Mutating a minibinder against a DUF6572 domain-containing protein

The target was a DUF6572 domain-containing protein from Paenibacillus.

Target sequence: MENFLAITNLDLIDFISIHMPSNTTRLSIVDDLDWSDVESHLGLMQTKVYRYLDFVESGNMDEQYPKYSNRPIEITIYAEYPIPEIGMKLIKNLKDYALRENDISLVWLRHNDVEADT

Starting binder sequence: GKLLVNVIETYTYGDYLEVIARQRMKIDLYSPEAKKIIERRLEKVKLVAKGQAEGILSVESEIILDYEKGEAEIIVKIIAKTPEALEAEAQ

Computed backbone of the complex, before any changes:
């Protein structure tokens, strides 16, 4: 399988890193889709987030990437396009689930320089 | 299936940090679309790399083509100030 960065690649953790400003392990999702197909996009977003949560909860992250362990964990969605209200509602539900069930933070960031308050 | 994971490395030197993001991708380098595909991928790697730090001083990138293997390697290197250095400047 080719190693594509994107929310459509459900078999990939797009990036794992140490986010120095917050001293967290960051698991990045690159969301490069416009919202022309809202239902499909919501499904991809949910499934991608669940695959990331499983990567952590299964112990695979700690086993395979011990250098990136022993820090708070943050899943960060890098959104290229503005997220519609229904997408924001899904993110809020996923954020609550990730924090409550796994003690994992979920946030999103806008791709371009017009993103000021997310 | 086994998940694939791309790694971003971060190093510190005094008041500075270095962020290195790498992605290797299979691509038909003889396709007329290859350049556009590689360039779009580079922009995504830059986006994520820039997100790992604040106080960015430089962004450098390199693309390495391997025609024998049909691969492109994208490398983005960020130099930035450490959080501590940024805090000191704000005071």
């Amino acid at each position: 399988m080719e190693n594509f960065l994107a929310i459509t690649n459900l078999d990939l953790i797009d990036f794992i890193s140490i986010h120095m400003p917050s001293n967290t392990t960051r698991l990045s999702i690159v969301d490069d889709l416009d919202w022309s197909d809202v239902e499909s996009h919501l499904g991809l977003m949910q499934t991608k987030v669940y695959r990331y949560l499983d990567f952590v909860e299964s112990g695979n992250m700690d086993e395979q990437y011990p250098k990136y362990s022993n820090r708070p964990i943050e899943i960060t969605i890098y959104a290229e396009y503005p997220i519609p209200e229904i997408g924001m509602k899904l993110i809020k539900n996923l954020k609550d689930y990730a924090l409550r069930e796994n003690d994992i933070s979920l946030v999103w960031l806008r791709h371009n320089d017009v993103e000021a308050d997310t | 299936g086994k998940l694939l994971v791309n790694v971003i490395e971060t190093y510190t030197y005094g008041d500075y940090l270095e962020v290195i993001a790498r992605q290797r991708m299979k691509i038909d380098l003889y396709s007329p679309e290859a350049k556009k595909i590689i360039e779009r991928r580079l922009e995504k790697v830059k986006l994520v790399a820039k997100g790992q730090a604040e106080g960015i001083l430089s962004v450098e990138s390199e693309i390495i083509l391997d025609y024998e293997k049909g691969e492109a390697e994208i490398i983005v290197k960020i130099i930035a100030k450490t959080p501590e250095a940024l805090e000191a400047e704000a005071q």

Nothing was measured in a laboratory: every structure and outcome here was a computed prediction.

Consider N6H, which was predicted to worsen binding relative to the starting design, the first reference. In the binder's first strand, N6 made backbone hydrogen bonds with target I13 and I16, bonded to target D14 and lay against target F15. Histidine kept all of this and also reached target L12, so the contacts did not explain the loss.

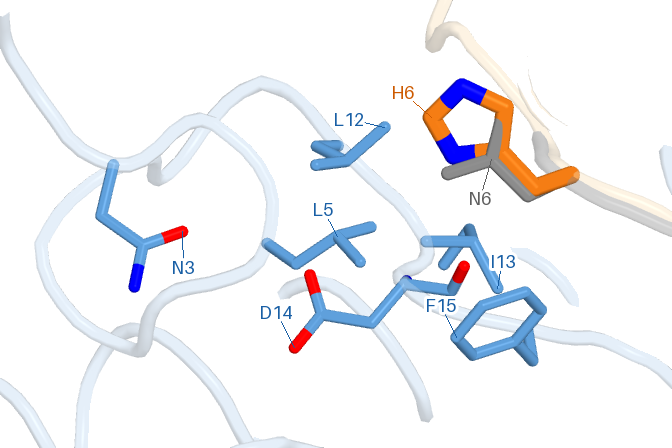
N6H near target L12, I13, D14 and F15, with the old side chain gray, the new one orange and target residues blue. These views use one predicted model apiece and draw its polar contacts as dashes; the description keeps to bonds found in a majority of the models.

When Q23E and K26H were introduced into the reference, predicted binding was essentially unchanged. In the second strand, residue 23 stayed against target L5 and shifted its hydrogen bond from the target backbone at N3 to L5. Residue 26 only grazed the target's N-terminus. Binder K44 gained a salt bridge to target E80, without net benefit, and neither mutation was kept.

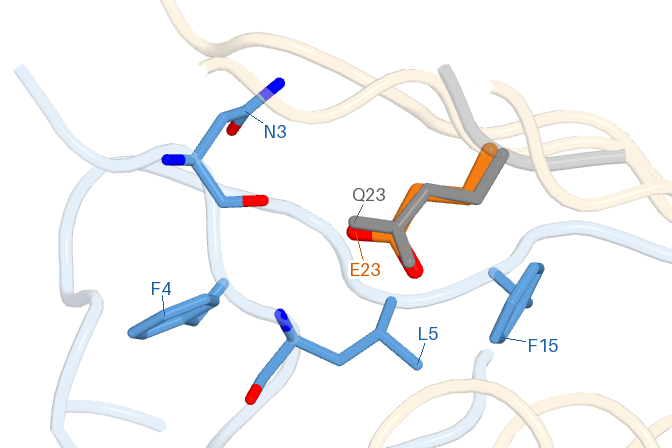
Q23E near target N3, F4 and L5.

Where A21R was made, the binder's predicted affinity climbed. The second-strand alanine had scarcely reached target F15, whereas the longer arginine rested against it. That may have helped, although contacts shifted elsewhere too, including new backbone hydrogen bonds from binder T10 to target K67 and binder Q52 to target M20. This variant became the reference.

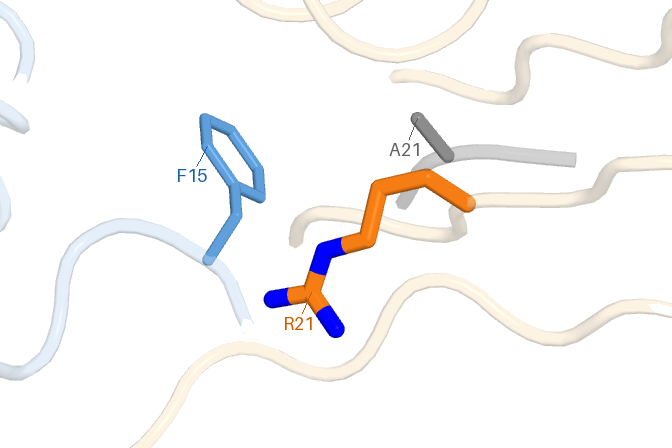
A21R beside target F15.

The modelled grip of the R21K and P83R variant was far looser than before. Lysine still met target F15, while residue 83, in the second helix, moved from target M20 to P21. The two newly gained backbone bonds disappeared, as did one between binder I8 and target Y68. Neither mutation could be blamed alone, and both were dropped.

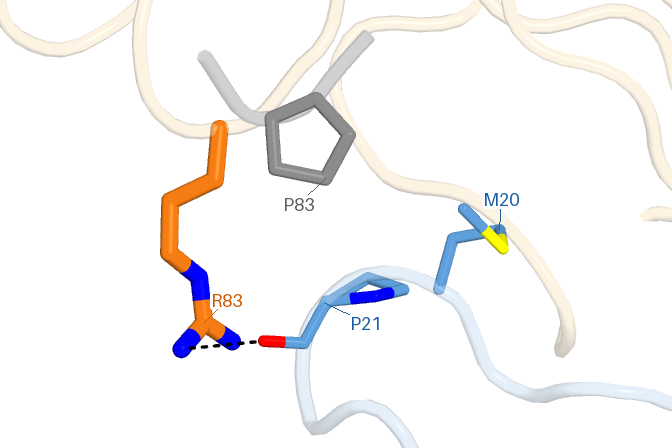
P83R near target M20 and P21.

Consider T10V with R41H, a pair predicted to weaken binding. First-strand residue 10 still touched target M20 but lost its backbone bond to target K67. In the first helix, the shorter histidine retained target F4 but gave up arginine's contact with target L5 and hydrogen bond to target N3. Either loss could have mattered, and the reference stood.

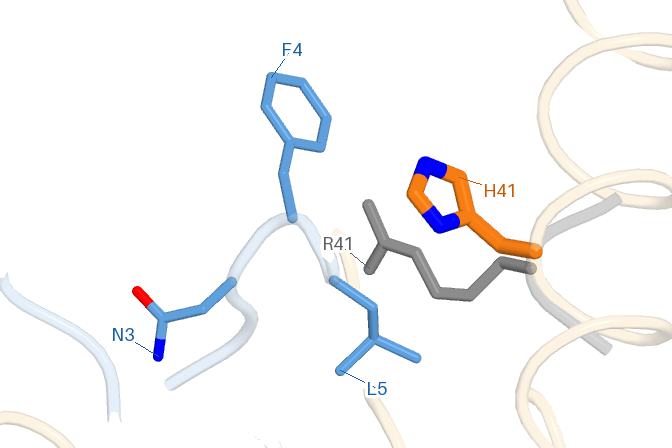
R41H near target N3, F4 and L5.

When A53R and E54K were introduced, predicted binding was greatly weakened. Both lay in the loop after the first helix, where E54 had rested on target P21 and A53 had brushed it. The variant could not be placed reliably on the target, leaving no new contacts to interpret, and it was discarded.

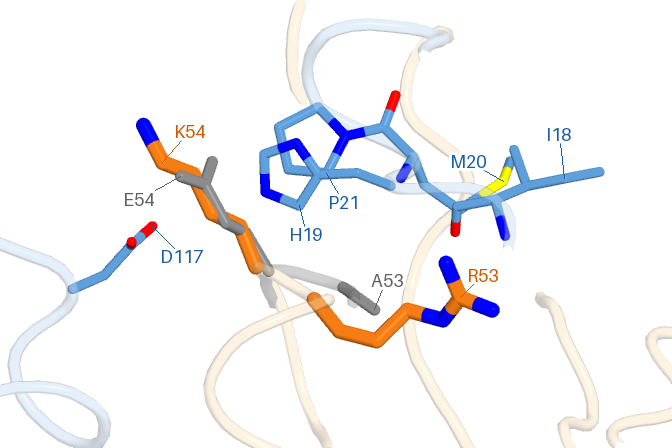
A53R and E54K laid onto the earlier design's pose, near target H19, M20, P21 and D117.

Where E54I was made alone, computed affinity fell sharply. Isoleucine lay against target P21 just as glutamate had, and binder R41 lost its hydrogen bond to target N3. A branched hydrophobic residue may have suited this loop poorly, but the contacts explained little of so large a drop. Glutamate stayed.

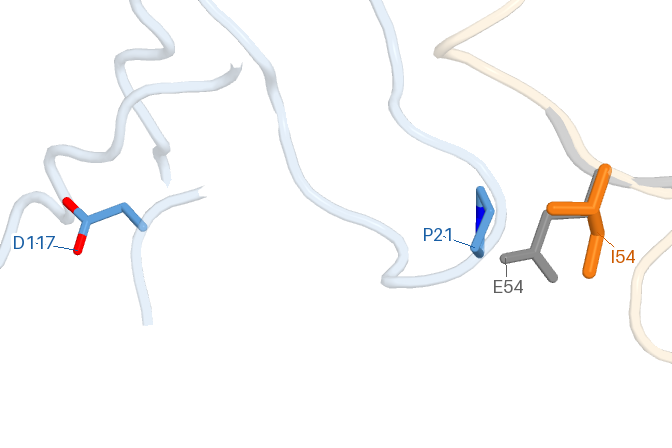
E54I near target P21 and D117.

The M25L and L47F variant's predicted hold was much looser than the reference's. Second-strand residue 25 had no consistent target contact in either form. In the first helix, phenylalanine met target Y78 and H111, as leucine had. Hydrogen bonds were gained and lost elsewhere, but no clear cause emerged, and the pair was set aside.

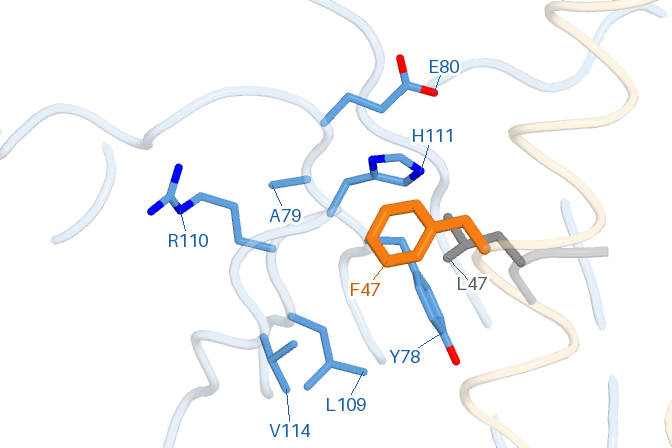
L47F near target Y78, A79, E80 and H111.

Consider Y11L, which was predicted to worsen binding severely. The first-strand tyrosine had only skimmed target K67. Leucine made no lasting contact, and neighbouring binder T10 lost its backbone bond to that lysine. The tyrosine, which was retained, may have helped to position the strand.

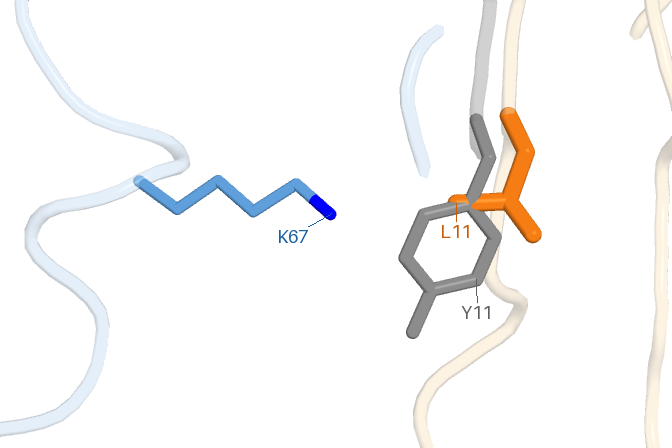
Y11L near target K67.

When L4N and Y11R were introduced, modelled binding was much weaker. Residue 4, in the binder's opening loop, kept its backbone bonds with target D11 and I13. Like leucine, arginine at position 11 failed to engage the target, and the bond from binder T10 to target K67 vanished. This fitted a supporting role for tyrosine, though L4N might have contributed. Both were rejected.

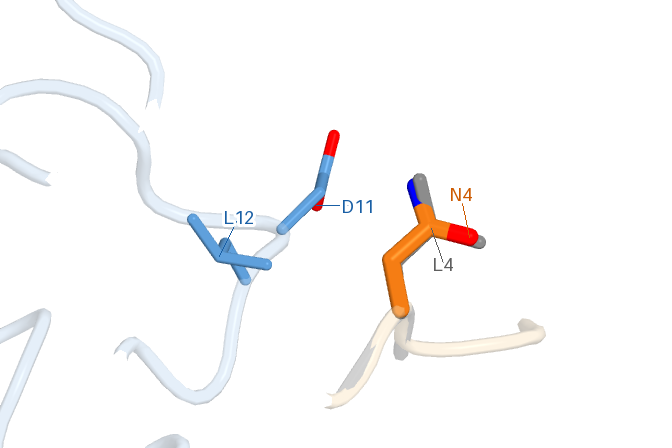
L4N near target D11 and L12.

Where R41Q and L47F were made together, predicted affinity rose. Glutamine stayed against target F4 and L5 and bonded to the target backbone at L5 instead of N3. Phenylalanine now extended beyond target Y78 and H111 to A79 and E80. The first helix plausibly sat better, but L47F had fared badly alongside M25L and R41Q was never tested alone, so the credit could not be divided. This variant became the reference.

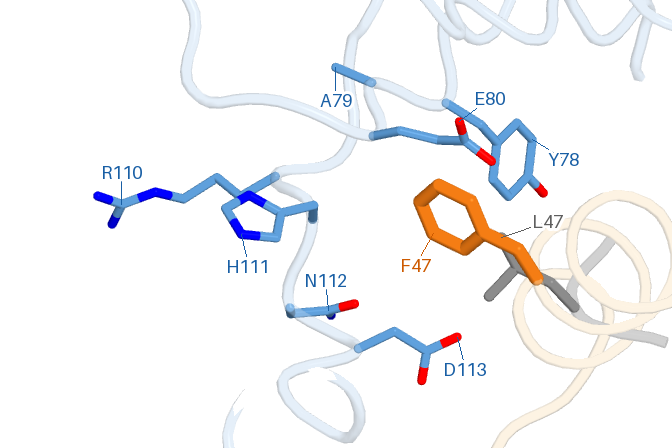
L47F among target Y78, A79, E80, R110 and H111.

The Q23L and E33K variant's computed grip was far looser than before. Leucine touched target N3 and L5 but could not supply glutamine's side-chain hydrogen bond to the N3 backbone. First-helix residue 33 had no regular target contact before or after. The lost bond was a possible cause, as was the charge reversal, and neither mutation was kept.

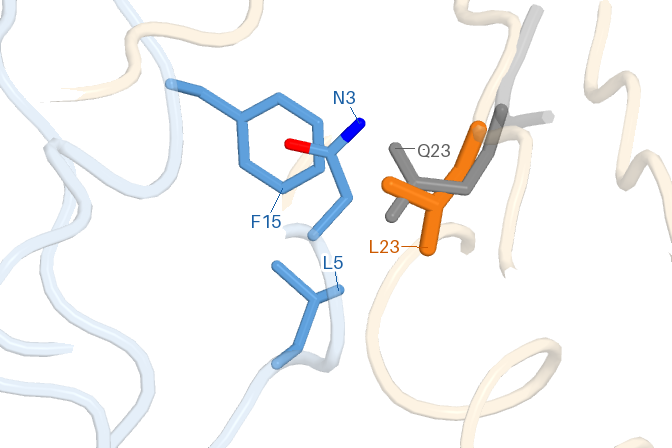
Q23L near target N3, L5 and F15.

Consider R21A with E54K, which together were predicted to improve binding. The restored alanine now reached target F15, so that contact no longer required arginine. K54 only brushed target P21 and E115, though its positive charge may have suited the target's acidic C-terminal tail. Binder V7 also regained target Y65 and Y68, and binder I8 its backbone bond to target Y68. Both mutations entered the reference. Given the earlier results at these positions, their effects seemed to depend on the surrounding sequence.

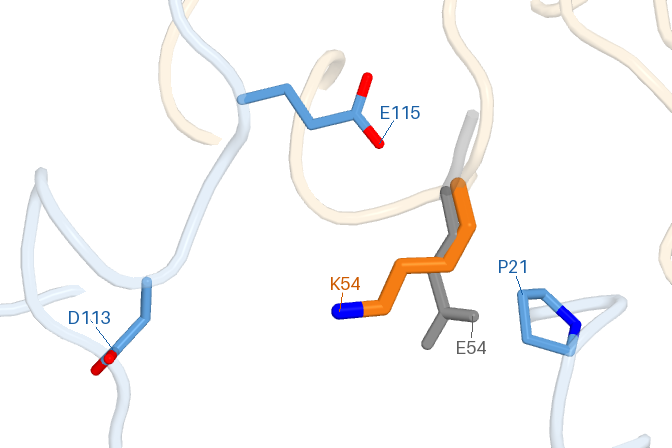
E54K near target P21, D113 and E115.

The I8D and K44Y variant's predicted hold was far weaker. In the first strand, aspartate hydrogen-bonded to target S17 but lost isoleucine's hydrophobic contact with target F15 and the backbone bond to target Y68. In the first helix, uncharged tyrosine lost lysine's salt bridge to target D32 and hydrogen bond to target L5. Either change could have been costly, and both were discarded.

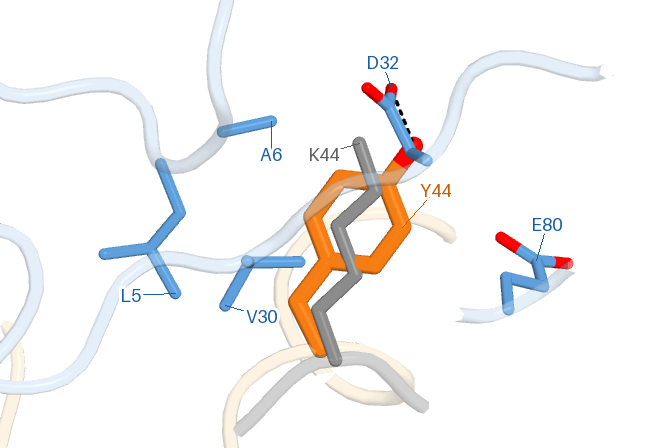
K44Y near target L5, V30, D32 and E80.

When K46R was introduced, predicted binding stayed about the same. This first-helix lysine had no stable partner on the target, while arginine formed a salt bridge with target D117. Exposed ion pairs compete with water and often add little, which may have applied here. The reference kept lysine.

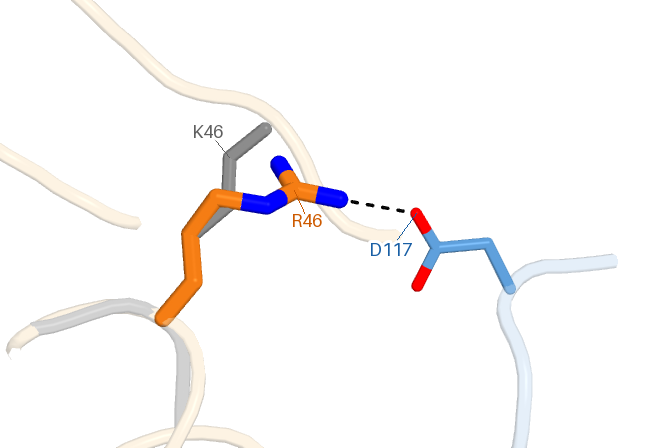
K46R near target D117.

Where L4W and V45N were made, modelled affinity was preserved. Tryptophan traded target E2 for N3 while keeping the backbone bonds to target D11 and I13, which need no particular side chain. First-helix residue 45 touched target F15 as either valine or asparagine. The pair was not carried forward.

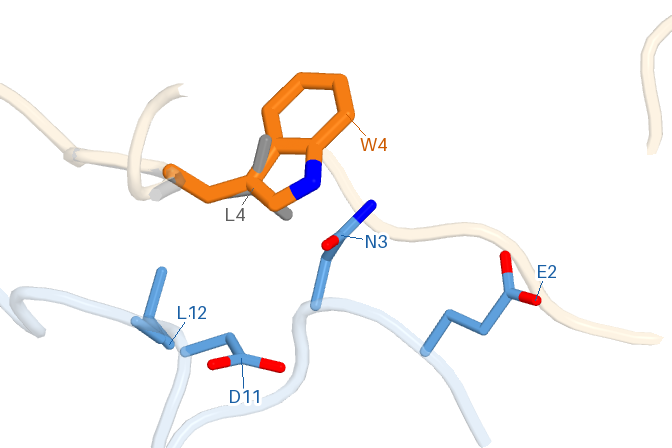
L4W near target E2, N3, D11 and L12.

Consider L4V with V48T, which lowered predicted binding. Residue 4 again kept its backbone bonds, this time touching target L12. In the first helix, threonine retained valine's contacts with target F15 and Y78, but its hydroxyl may have suited those rings less well. Binder K50 also switched its salt bridge from target D117 to E115. Neither mutation was tested alone, and the reference stood.

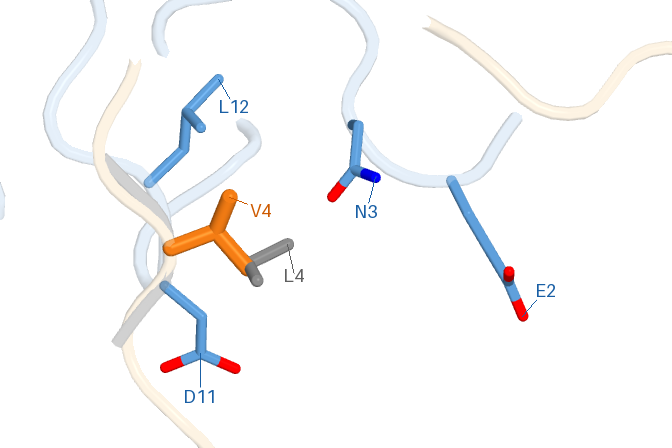
L4V near target E2, N3, D11 and L12.

The best design therefore carried R41Q, L47F and E54K, with position 21 back at alanine. It was predicted to bind far better than the start, with a confidently modelled interface.

Final binder sequence: GKLLVNVIETYTYGDYLEVIARQRMKIDLYSPEAKKIIERQLEKVKFVAKGQAKGILSVESEIILDYEKGEAEIIVKIIAKTPEALEAEAQ

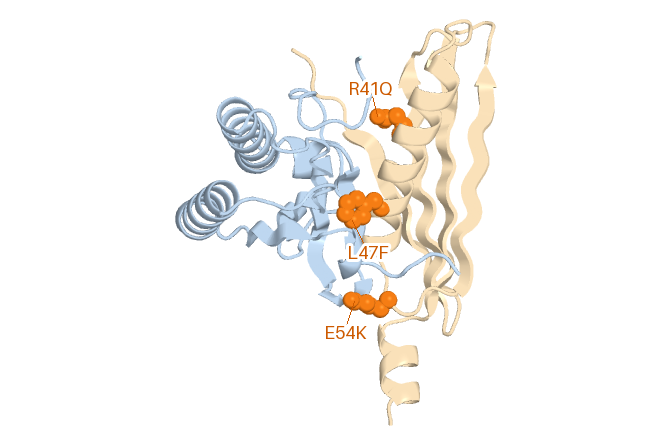
The whole final complex, with the target pale blue, the binder pale orange and the side chains that differ from the start as orange spheres.

Overall, the predictions favored a binder whose residues 4, 6 and 8 paired backbone to backbone with target D11, I13 and I16. Hydrophobic binder L3, V5, V7 and I8 covered the patch formed by target I13, F15, I16, F55, Y65 and Y68, and asparagine was preferred over histidine at position 6. Along the first helix, the favored combination was Q41 against target F4 and L5, positive K44 at target D32, aromatic F47 by target Y78 and H111, and nonpolar V48 against target F15 and Y78. Binder Y11 was worth keeping despite its faint contact, and so, less certainly, was a hydrogen-bonding side chain at position 23.

The predictions disfavored leucine at binder position 11 and isoleucine at 54, where lysine was accepted only in combination with other mutations. Paired mutations also suggested avoiding a charge at position 8, a polar group at 48 or the loss of positive charge at 44, while an extra salt bridge from position 46 brought no predicted gain.